Biochemist: The starting design is a nanobody against ribosomal RNA small subunit methyltransferase G from Cyanophyceae.

Target: MPFSDLPNAAEIWQNTLAWQPNEQQQQKFAAFYQAMLTANSQFNLTRITDAKDFWEKHLWDALSGIQPWLTDLTLNPGALVVDIGSGAGVPGIPVALARPDWQVTLLEARRKKVSFLESLPQLLGLTNVNAVWSRAEDYHPQASFDLALVRAVGNIQQCLHFALPLVKPGGLVILYRGQFQASDNHDLEKELSHWQATLEQVLSWQTPLTGGTRHCLLIRRPGHAPRPH

Nanobody: EVQLVESGGGVVQPGGSLRLSCAASGFTFSPSPQYWYRQAAGIERELIARINRVGETLYVDSVKGRFTISRDNSENTMYLQMNSLRAEDTGLYYCAAINPLSRPFSFRQYWGQGTLVTVSS

In silico complex, binder last:
Amino acid sequence: MPFSDLPNAAEIWQNTLAWQPNEQQQQKFAAFYQAMLTANSQFNLTRITDAKDFWEKHLWDALSGIQPWLTDLTLNPGALVVDIGSGAGVPGIPVALARPDWQVTLLEARRKKVSFLESLPQLLGLTNVNAVWSRAEDYHPQASFDLALVRAVGNIQQCLHFALPLVKPGGLVILYRGQFQASDNHDLEKELSHWQATLEQVLSWQTPLTGGTRHCLLIRRPGHAPRPH
Amino acid sequence: EVQLVESGGGVVQPGGSLRLSCAASGFTFSPSPQYWYRQAAGIERELIARINRVGETLYVDSVKGRFTISRDNSENTMYLQMNSLRAEDTGLYYCAAINPLSRPFSFRQYWGQGTLVTVSS
Repeated sequence: MPFSDLPNAAEIWQNTLAWQPNEQQQQKFAAFYQAMLTANSQFNLTRITDAKDFWEKHLWDALSGIQPWLTDLTLNPGALVVDIGSGAGVPGIPVALARPDWQVTLLEARRKKVSFLESLPQLLGLTNVNAVWSRAEDYHPQASFDLALVRAVGNIQQCLHFALPLVKPGGLVILYRGQFQASDNHDLEKELSHWQATLEQVLSWQTPLTGGTRHCLLIRRPGHAPRPH
Repeated sequence: EVQLVESGGGVVQPGGSLRLSCAASGFTFSPSPQYWYRQAAGIERELIARINRVGETLYVDSVKGRFTISRDNSENTMYLQMNSLRAEDTGLYYCAAINPLSRPFSFRQYWGQGTLVTVSS
């Protein structure tokens, strides 16, 4: 037992997300934590080394953004997902572990971080993940994504500038944020108007261990196909 | 118009039982997970039970073994059977549903108005 996940996390998963990992997923979460600690000992990958902080800020937070699709795996099968500015693989790796039928691209500009991300599929037994070394604005994938995930990447303007071009018309962007109030956010209104995008949903959470506030903004890229002109 | 309407709340003694119903109009329950939440005075709503599209259930530990969620798709109604009630179970009980739409990653979330359960001796 060189390390363990946080205390009995099954109850917290159930109470907050109406979901829990199976035994294999739990083992892969633990392996992901260990891989991150090992990489962090060699370069500054992340400030988060405590098991409780890893669980809440990396595992729980990542899955909170896709909660509507965690509890029924028949929803959105085979989705193409990009994690923009993936860093240590969050939210992308937890999402790929929870939805093995989704194909998750981890987009990261920092070479040392990409090298870490490239090691994860073999270490974790993942077949649905690939890492891409590119800046978001320079990335031109062969196929557009159904879903883009963005956490800890600048302000809302930058997040949408990077994410909206990468999703299909009618595709979804999820922004992981702390404090948020839509009614008083003029910057968000300006960016939505600029992109002709829609804030469809806001998922709001209290973090289960630290009691903080988190939001996930679900932003829809305009779909031009139904009303082209 | 979509509506969820809860019923079956009331006053009961500790150890007693109640059966809550959540009737849906304007859509069909079966395409998505459905939920029961409760809210005690001054506290945020807490999930207590979930049933997904294929009938798989999940319960929070505080109600496991005492509460049973079920669904009758022919009546478009979800149920919560509550046995061995305790004073701590007092609160407003809400049903909720997340109904997926045809566009990928699109859904609507619906809430009932709540039904009051009071457990007191």

How does it sit?

Structural biologist: Its CDR2 lies against target residues around Ala18 and Thr71, while CDR3 reaches across Pro68, Trp69, Leu75 and Arg220. Numbering runs sequentially along each chain, not by an antibody scheme. Both the structures and the binding outcomes are computed, not measured.

Biochemist: How would R50K/F107Y change engagement with the target?

Structural biologist: Binder Arg50 hydrogen-bonds to the target's Ala18 backbone and touches Thr71. Binder Phe107 rests against Pro68, Trp69, Gln201 and Leu218, with a backbone hydrogen bond to Gln201. Predicted engagement weakens sharply, so the starting design remains the incumbent, our best so far. The mutant cannot be placed reliably. Lysine may lose arginine's reach, or the added hydroxyl may suit a largely nonpolar site poorly.

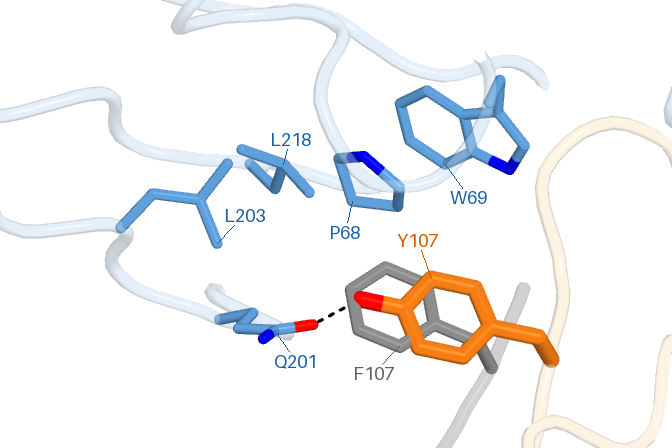
F107Y is shown with the old side chain gray, the new one orange, and target Pro68, Trp69, Gln201, Leu203 and Leu218 blue. Only one of the repeated predictions is pictured each time, with dashes for its possible hydrogen bonds; the text counts only contacts that most of the models share.

Biochemist: Does P31I/P100F retain, exceed or fall short of the incumbent's binding?

Structural biologist: Pro31 in CDR1 has no lasting target contact, and Pro100 in CDR3 touches target Leu75. The mutant exceeds the incumbent in predicted binding and replaces it. Ile31 also makes no steady contact, while Phe100 covers target Pro68, Trp69 and Leu75. An aromatic ring plausibly suits that hydrophobic patch, though neither substitution is tested alone.

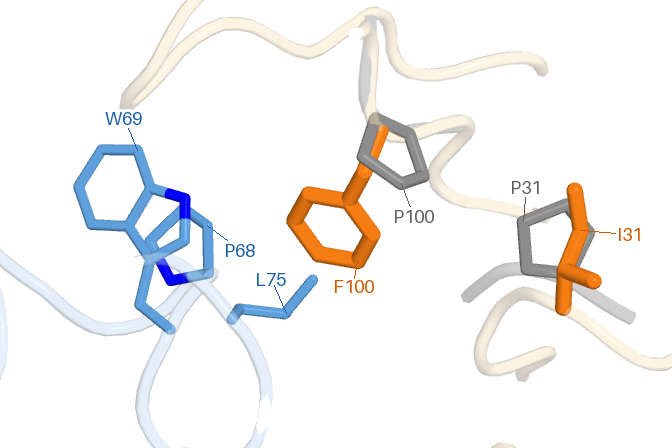
P31I/P100F is shown with target Pro68, Trp69 and Leu75.

Biochemist: Does P33A improve complementarity at the interface?

Structural biologist: Pro33, in CDR1, has no consistent partner on the target. Predicted binding improves greatly, and this mutant becomes the incumbent. Ala33 has no such partner either, but binder Asn52 now touches target Asp72, and framework Asp61 gains a backbone hydrogen bond with target Gln14. Removing proline's backbone constraint may let the nanobody settle better.

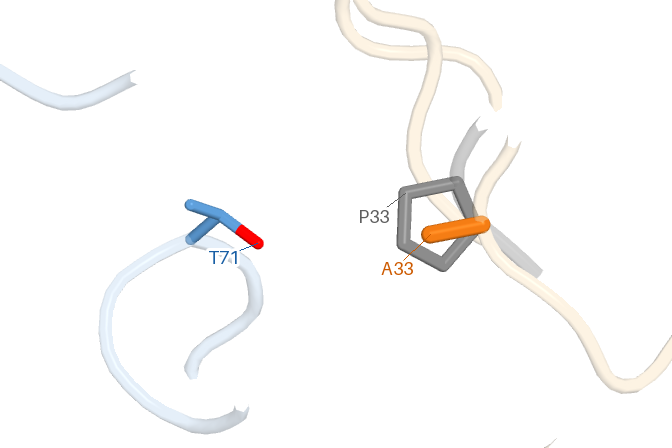
P33A is shown with target Thr71.

Biochemist: Is N52S/L58F something I'd regret ordering, binding-wise?

Structural biologist: In CDR2, Asn52 hydrogen-bonds to the target's Thr71 backbone and touches Asp72, while Leu58 lies against target Gln14, Ala18 and Trp19. You probably would: predicted binding is far worse, so the incumbent stays. Ser52 holds no steady contact, Phe58 loses Trp19, and binder Asp61 loses its backbone bond with Gln14. Serine may be too short, or the rigid ring may fit less well than leucine.

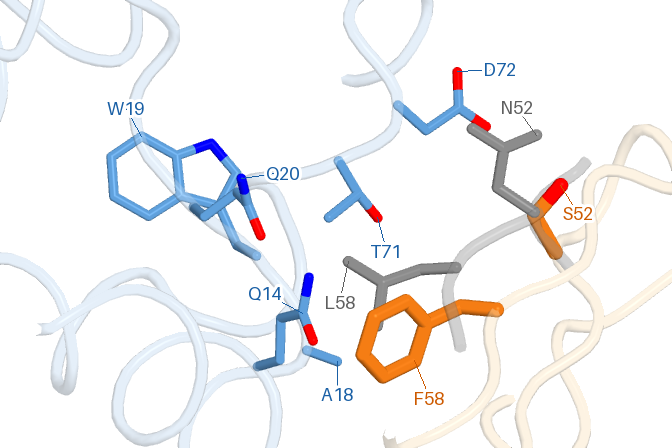
N52S/L58F is shown with target Gln14, Ala18, Trp19, Thr71 and Asp72.

Biochemist: Is I31N/Q34M likely to strengthen binding?

Structural biologist: Neither Ile31 nor Gln34, both in CDR1, keeps in contact with the target. Stronger binding is predicted, making this the new incumbent. The new residues make no steady contacts either, although Ile98 in CDR3 now meets target Pro68. An indirect effect on loop shape is possible, but the contacts don't reveal which substitution matters.

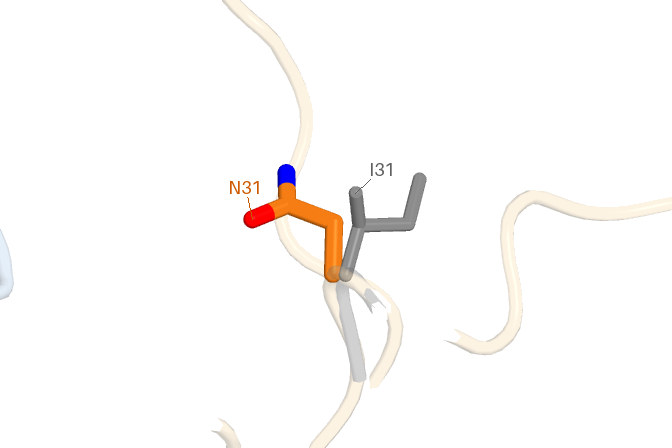
I31N is shown with no target residue near enough to draw.

Biochemist: How would R103P change engagement?

Structural biologist: Arg103 in CDR3 lies against target Arg220, putting like charges close together. Predicted engagement is about unchanged, and we keep the incumbent. Pro103 still touches Arg220. Either the repulsion costs little, or proline brings an offsetting cost.

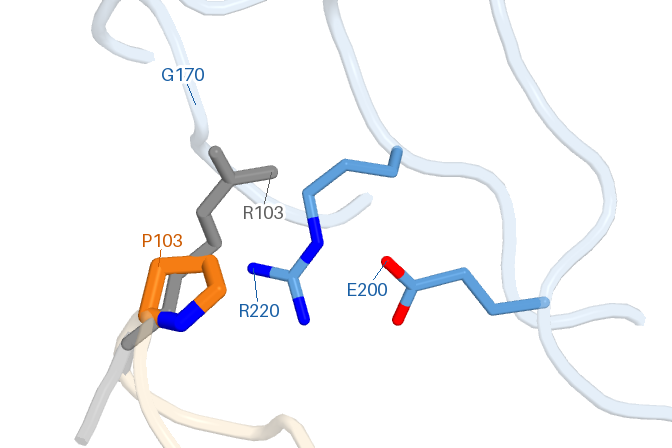
R103P is shown with target Gly170, Glu200 and Arg220.

Biochemist: Does R53T/L58T match the incumbent's binding, exceed it or fall short?

Structural biologist: Arg53 in CDR2 forms a salt bridge with target Asp72, hydrogen-bonds to Thr74 and touches Leu75. Binder Leu58 spans Gln14, Ala18 and Trp19. The mutant is predicted to fall short and is set aside. Thr53 hydrogen-bonds to Asp72, and Thr58 reaches only Ala18. Elsewhere, binder Arg50 trades its hydrogen bond to Ala18 for one to Thr71, binder Gln109 gains one to Gln201, and binder Asp61 loses its bonds with Gln14. Threonine may be too small and polar to replace leucine, though both substitutions could contribute.

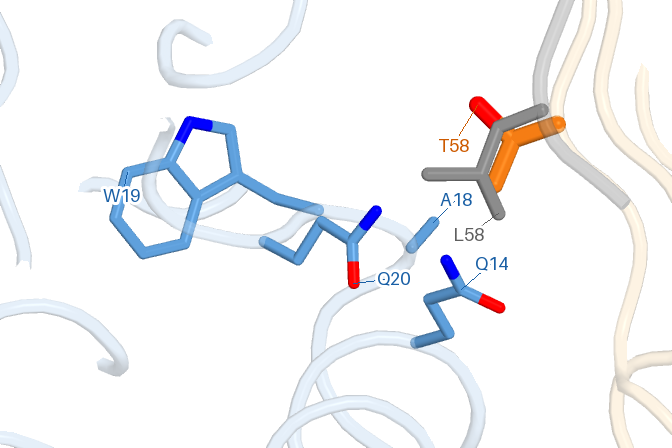
L58T is shown with target Gln14, Ala18, Trp19 and Gln20.

Biochemist: Does Q109P improve the fit?

Structural biologist: Gln109 in CDR3 only grazes target Gln201 and Leu203. Modelled binding is essentially unchanged, so the incumbent stands. Pro109 brushes Gln201, and binder Ile98 loses its contact with target Pro68. This position seems too peripheral to matter much.

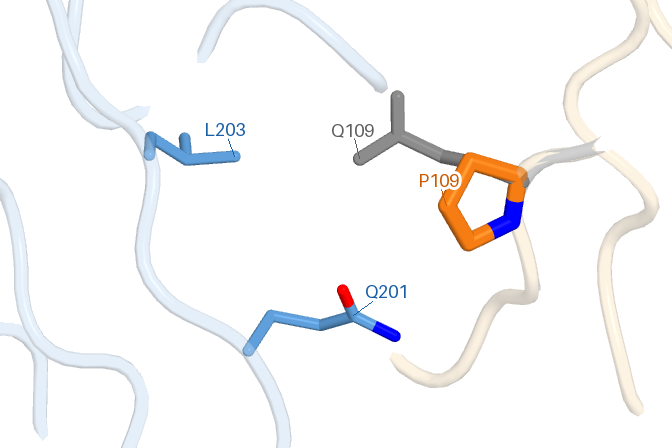
Q109P is shown with target Gln201 and Leu203.

Biochemist: Would I regret ordering P104W?

Structural biologist: Pro104 in CDR3 makes a backbone hydrogen bond to target Arg220. Not really: expected binding is about the same, though the substitution isn't carried forward. Trp104 keeps that bond and adds contacts with target Asn76, Pro77, Ala79 and Asp146. Covering this partly polar surface may cost about as much in lost hydration as it gains.

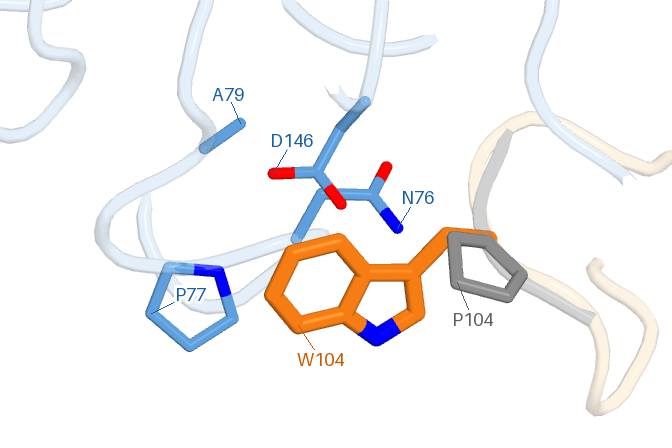
P104W is shown with target Asn76, Pro77, Ala79 and Asp146.

Biochemist: Is N52S/V54I likely to tighten binding?

Structural biologist: Binder Asn52 engages target Thr71 and Asp72, while its CDR2 neighbour Val54 has no stable contact. The pair is predicted to be neutral, leaving the incumbent in place. Ser52 loses the hydrogen bond and only skims those residues, while Ile54 reaches Asp72. The new contact may compensate, or the bond may matter little.

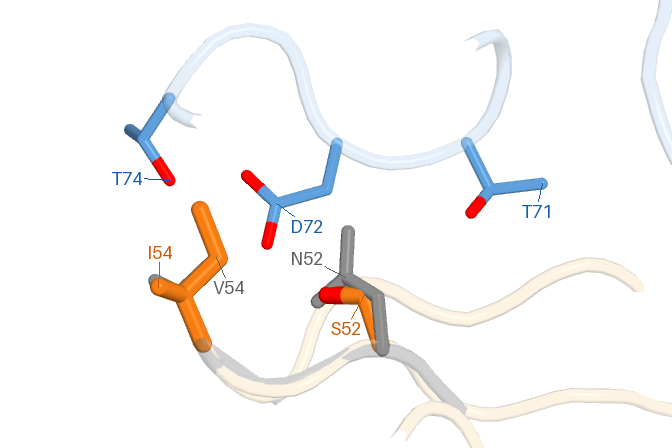
N52S/V54I is shown with target Thr71, Asp72 and Thr74.

Biochemist: What would R53G do to engagement?

Structural biologist: Binder Arg53 has its salt bridge to target Asp72, plus contacts with Thr74 and Leu75. Computed engagement stays about level, and the incumbent remains. Gly53 makes only glancing contact with Asp72. Water may compete well for arginine's polar partners, leaving little net benefit. That points toward L58T as the likelier problem in R53T/L58T.

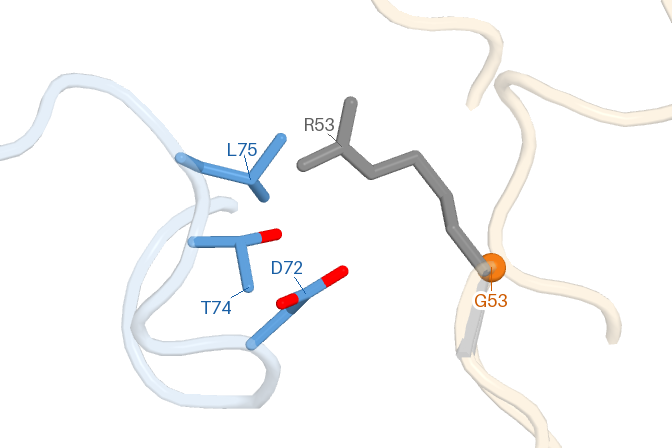
R53G is shown with target Asp72, Thr74 and Leu75.

Biochemist: Does Y35F/F100H retain the incumbent's binding, surpass it or fall below it?

Structural biologist: Tyr35 in CDR1 lightly brushes target Ala18, Gln67 and Thr71, and binder Phe100 covers Pro68, Trp69 and Leu75. The mutant retains predicted binding without displacing the incumbent. Phe35 settles against Ala18, while His100 keeps only Leu75. A gain may balance a loss, or phenylalanine's broader coverage may be dispensable.

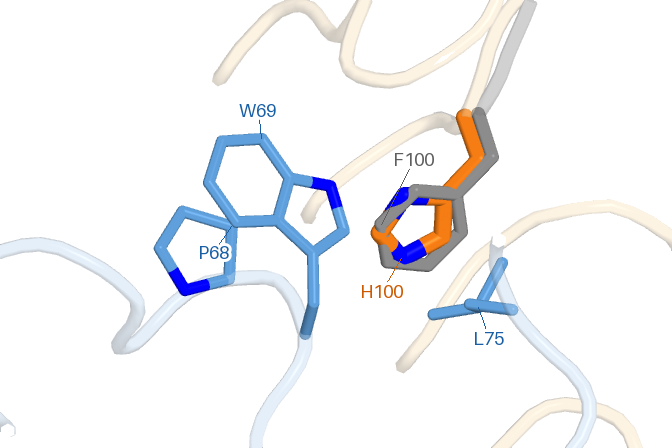
F100H is shown with target Pro68, Trp69 and Leu75.

Biochemist: Does N52S/R103P improve complementarity?

Structural biologist: Binder Asn52 bonds to the target's Thr71 backbone and touches Asp72, and binder Arg103 sits against Arg220. Predicted binding is about unchanged, so the incumbent holds. Ser52 touches Asp72 without the Thr71 bond, and Pro103 touches Arg220. Since R103P alone is neutral, serine appears tolerated, which makes L58F the likelier cause of the drop with N52S/L58F.

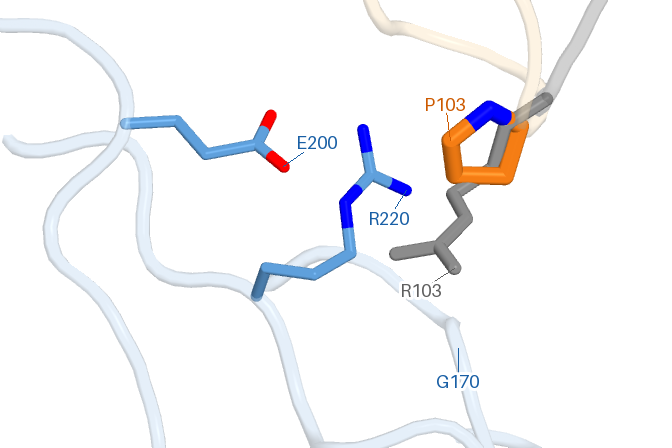
R103P is shown with target Gly170, Glu200 and Arg220.

Biochemist: Is F105V an order I'd regret?

Structural biologist: Phe105 in CDR3 nestles among target Trp69, Asn76, Ala79, Trp102, Asp146, Leu147 and Leu172, with backbone hydrogen bonds to Asn76 and Arg220. Probably so: predicted binding is far worse, and the incumbent stays. No dependable binding arrangement emerges, so new contacts can't be read. Valine is presumably too short to fill this largely hydrophobic pocket.

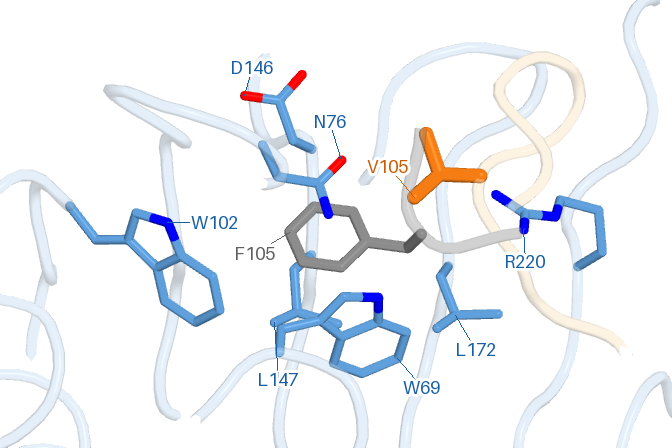
F105V is laid onto the earlier design's pose, with target Trp69, Asn76, Trp102, Asp146, Leu147, Leu172 and Arg220.

Biochemist: Which design comes out best overall?

Structural biologist: The one carrying P31N/P33A/Q34M/P100F relative to the start. Its predicted binding is far better, and its interface is modelled with confidence.

Its sequence: EVQLVESGGGVVQPGGSLRLSCAASGFTFSNSAMYWYRQAAGIERELIARINRVGETLYVDSVKGRFTISRDNSENTMYLQMNSLRAEDTGLYYCAAINFLSRPFSFRQYWGQGTLVTVSS

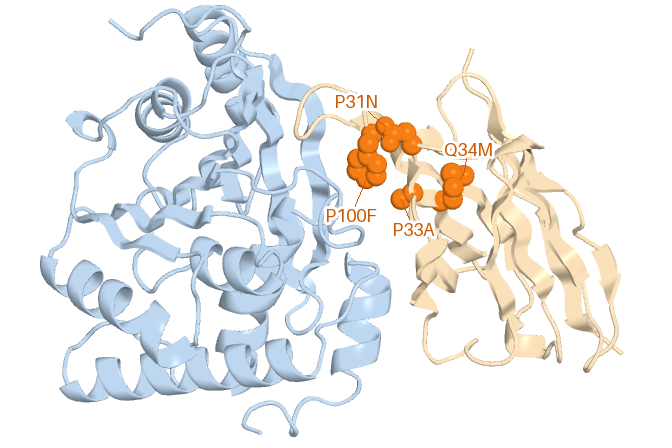
The whole final complex is shown with the target pale blue, the binder pale orange and side chains that differ from the start as orange spheres.

Biochemist: So what does this target want from a binder?

Structural biologist: The predictions favor a large hydrophobic side chain, phenylalanine, at binder position 105, in the pocket lined by target Trp69, Trp102, Leu147 and Leu172. They also favor keeping binder Phe107 near target Pro68, Arg50 bonded to the target's Ala18 backbone, and Leu58 against target Trp19, although that evidence comes from paired substitutions.

In CDR1, they clearly prefer alanine to proline at 33, even without direct contact. Binder Asn31, Met34 and Phe100 are worth keeping, but none earns individual credit. Binder positions 52, 53, 103, 104 and 109 tolerate at least some change, so a salt bridge or extra contact need not mean stronger predicted binding. The predictions argue against shrinking Phe105, making R50K and F107Y together and, less certainly, putting phenylalanine or threonine at 58.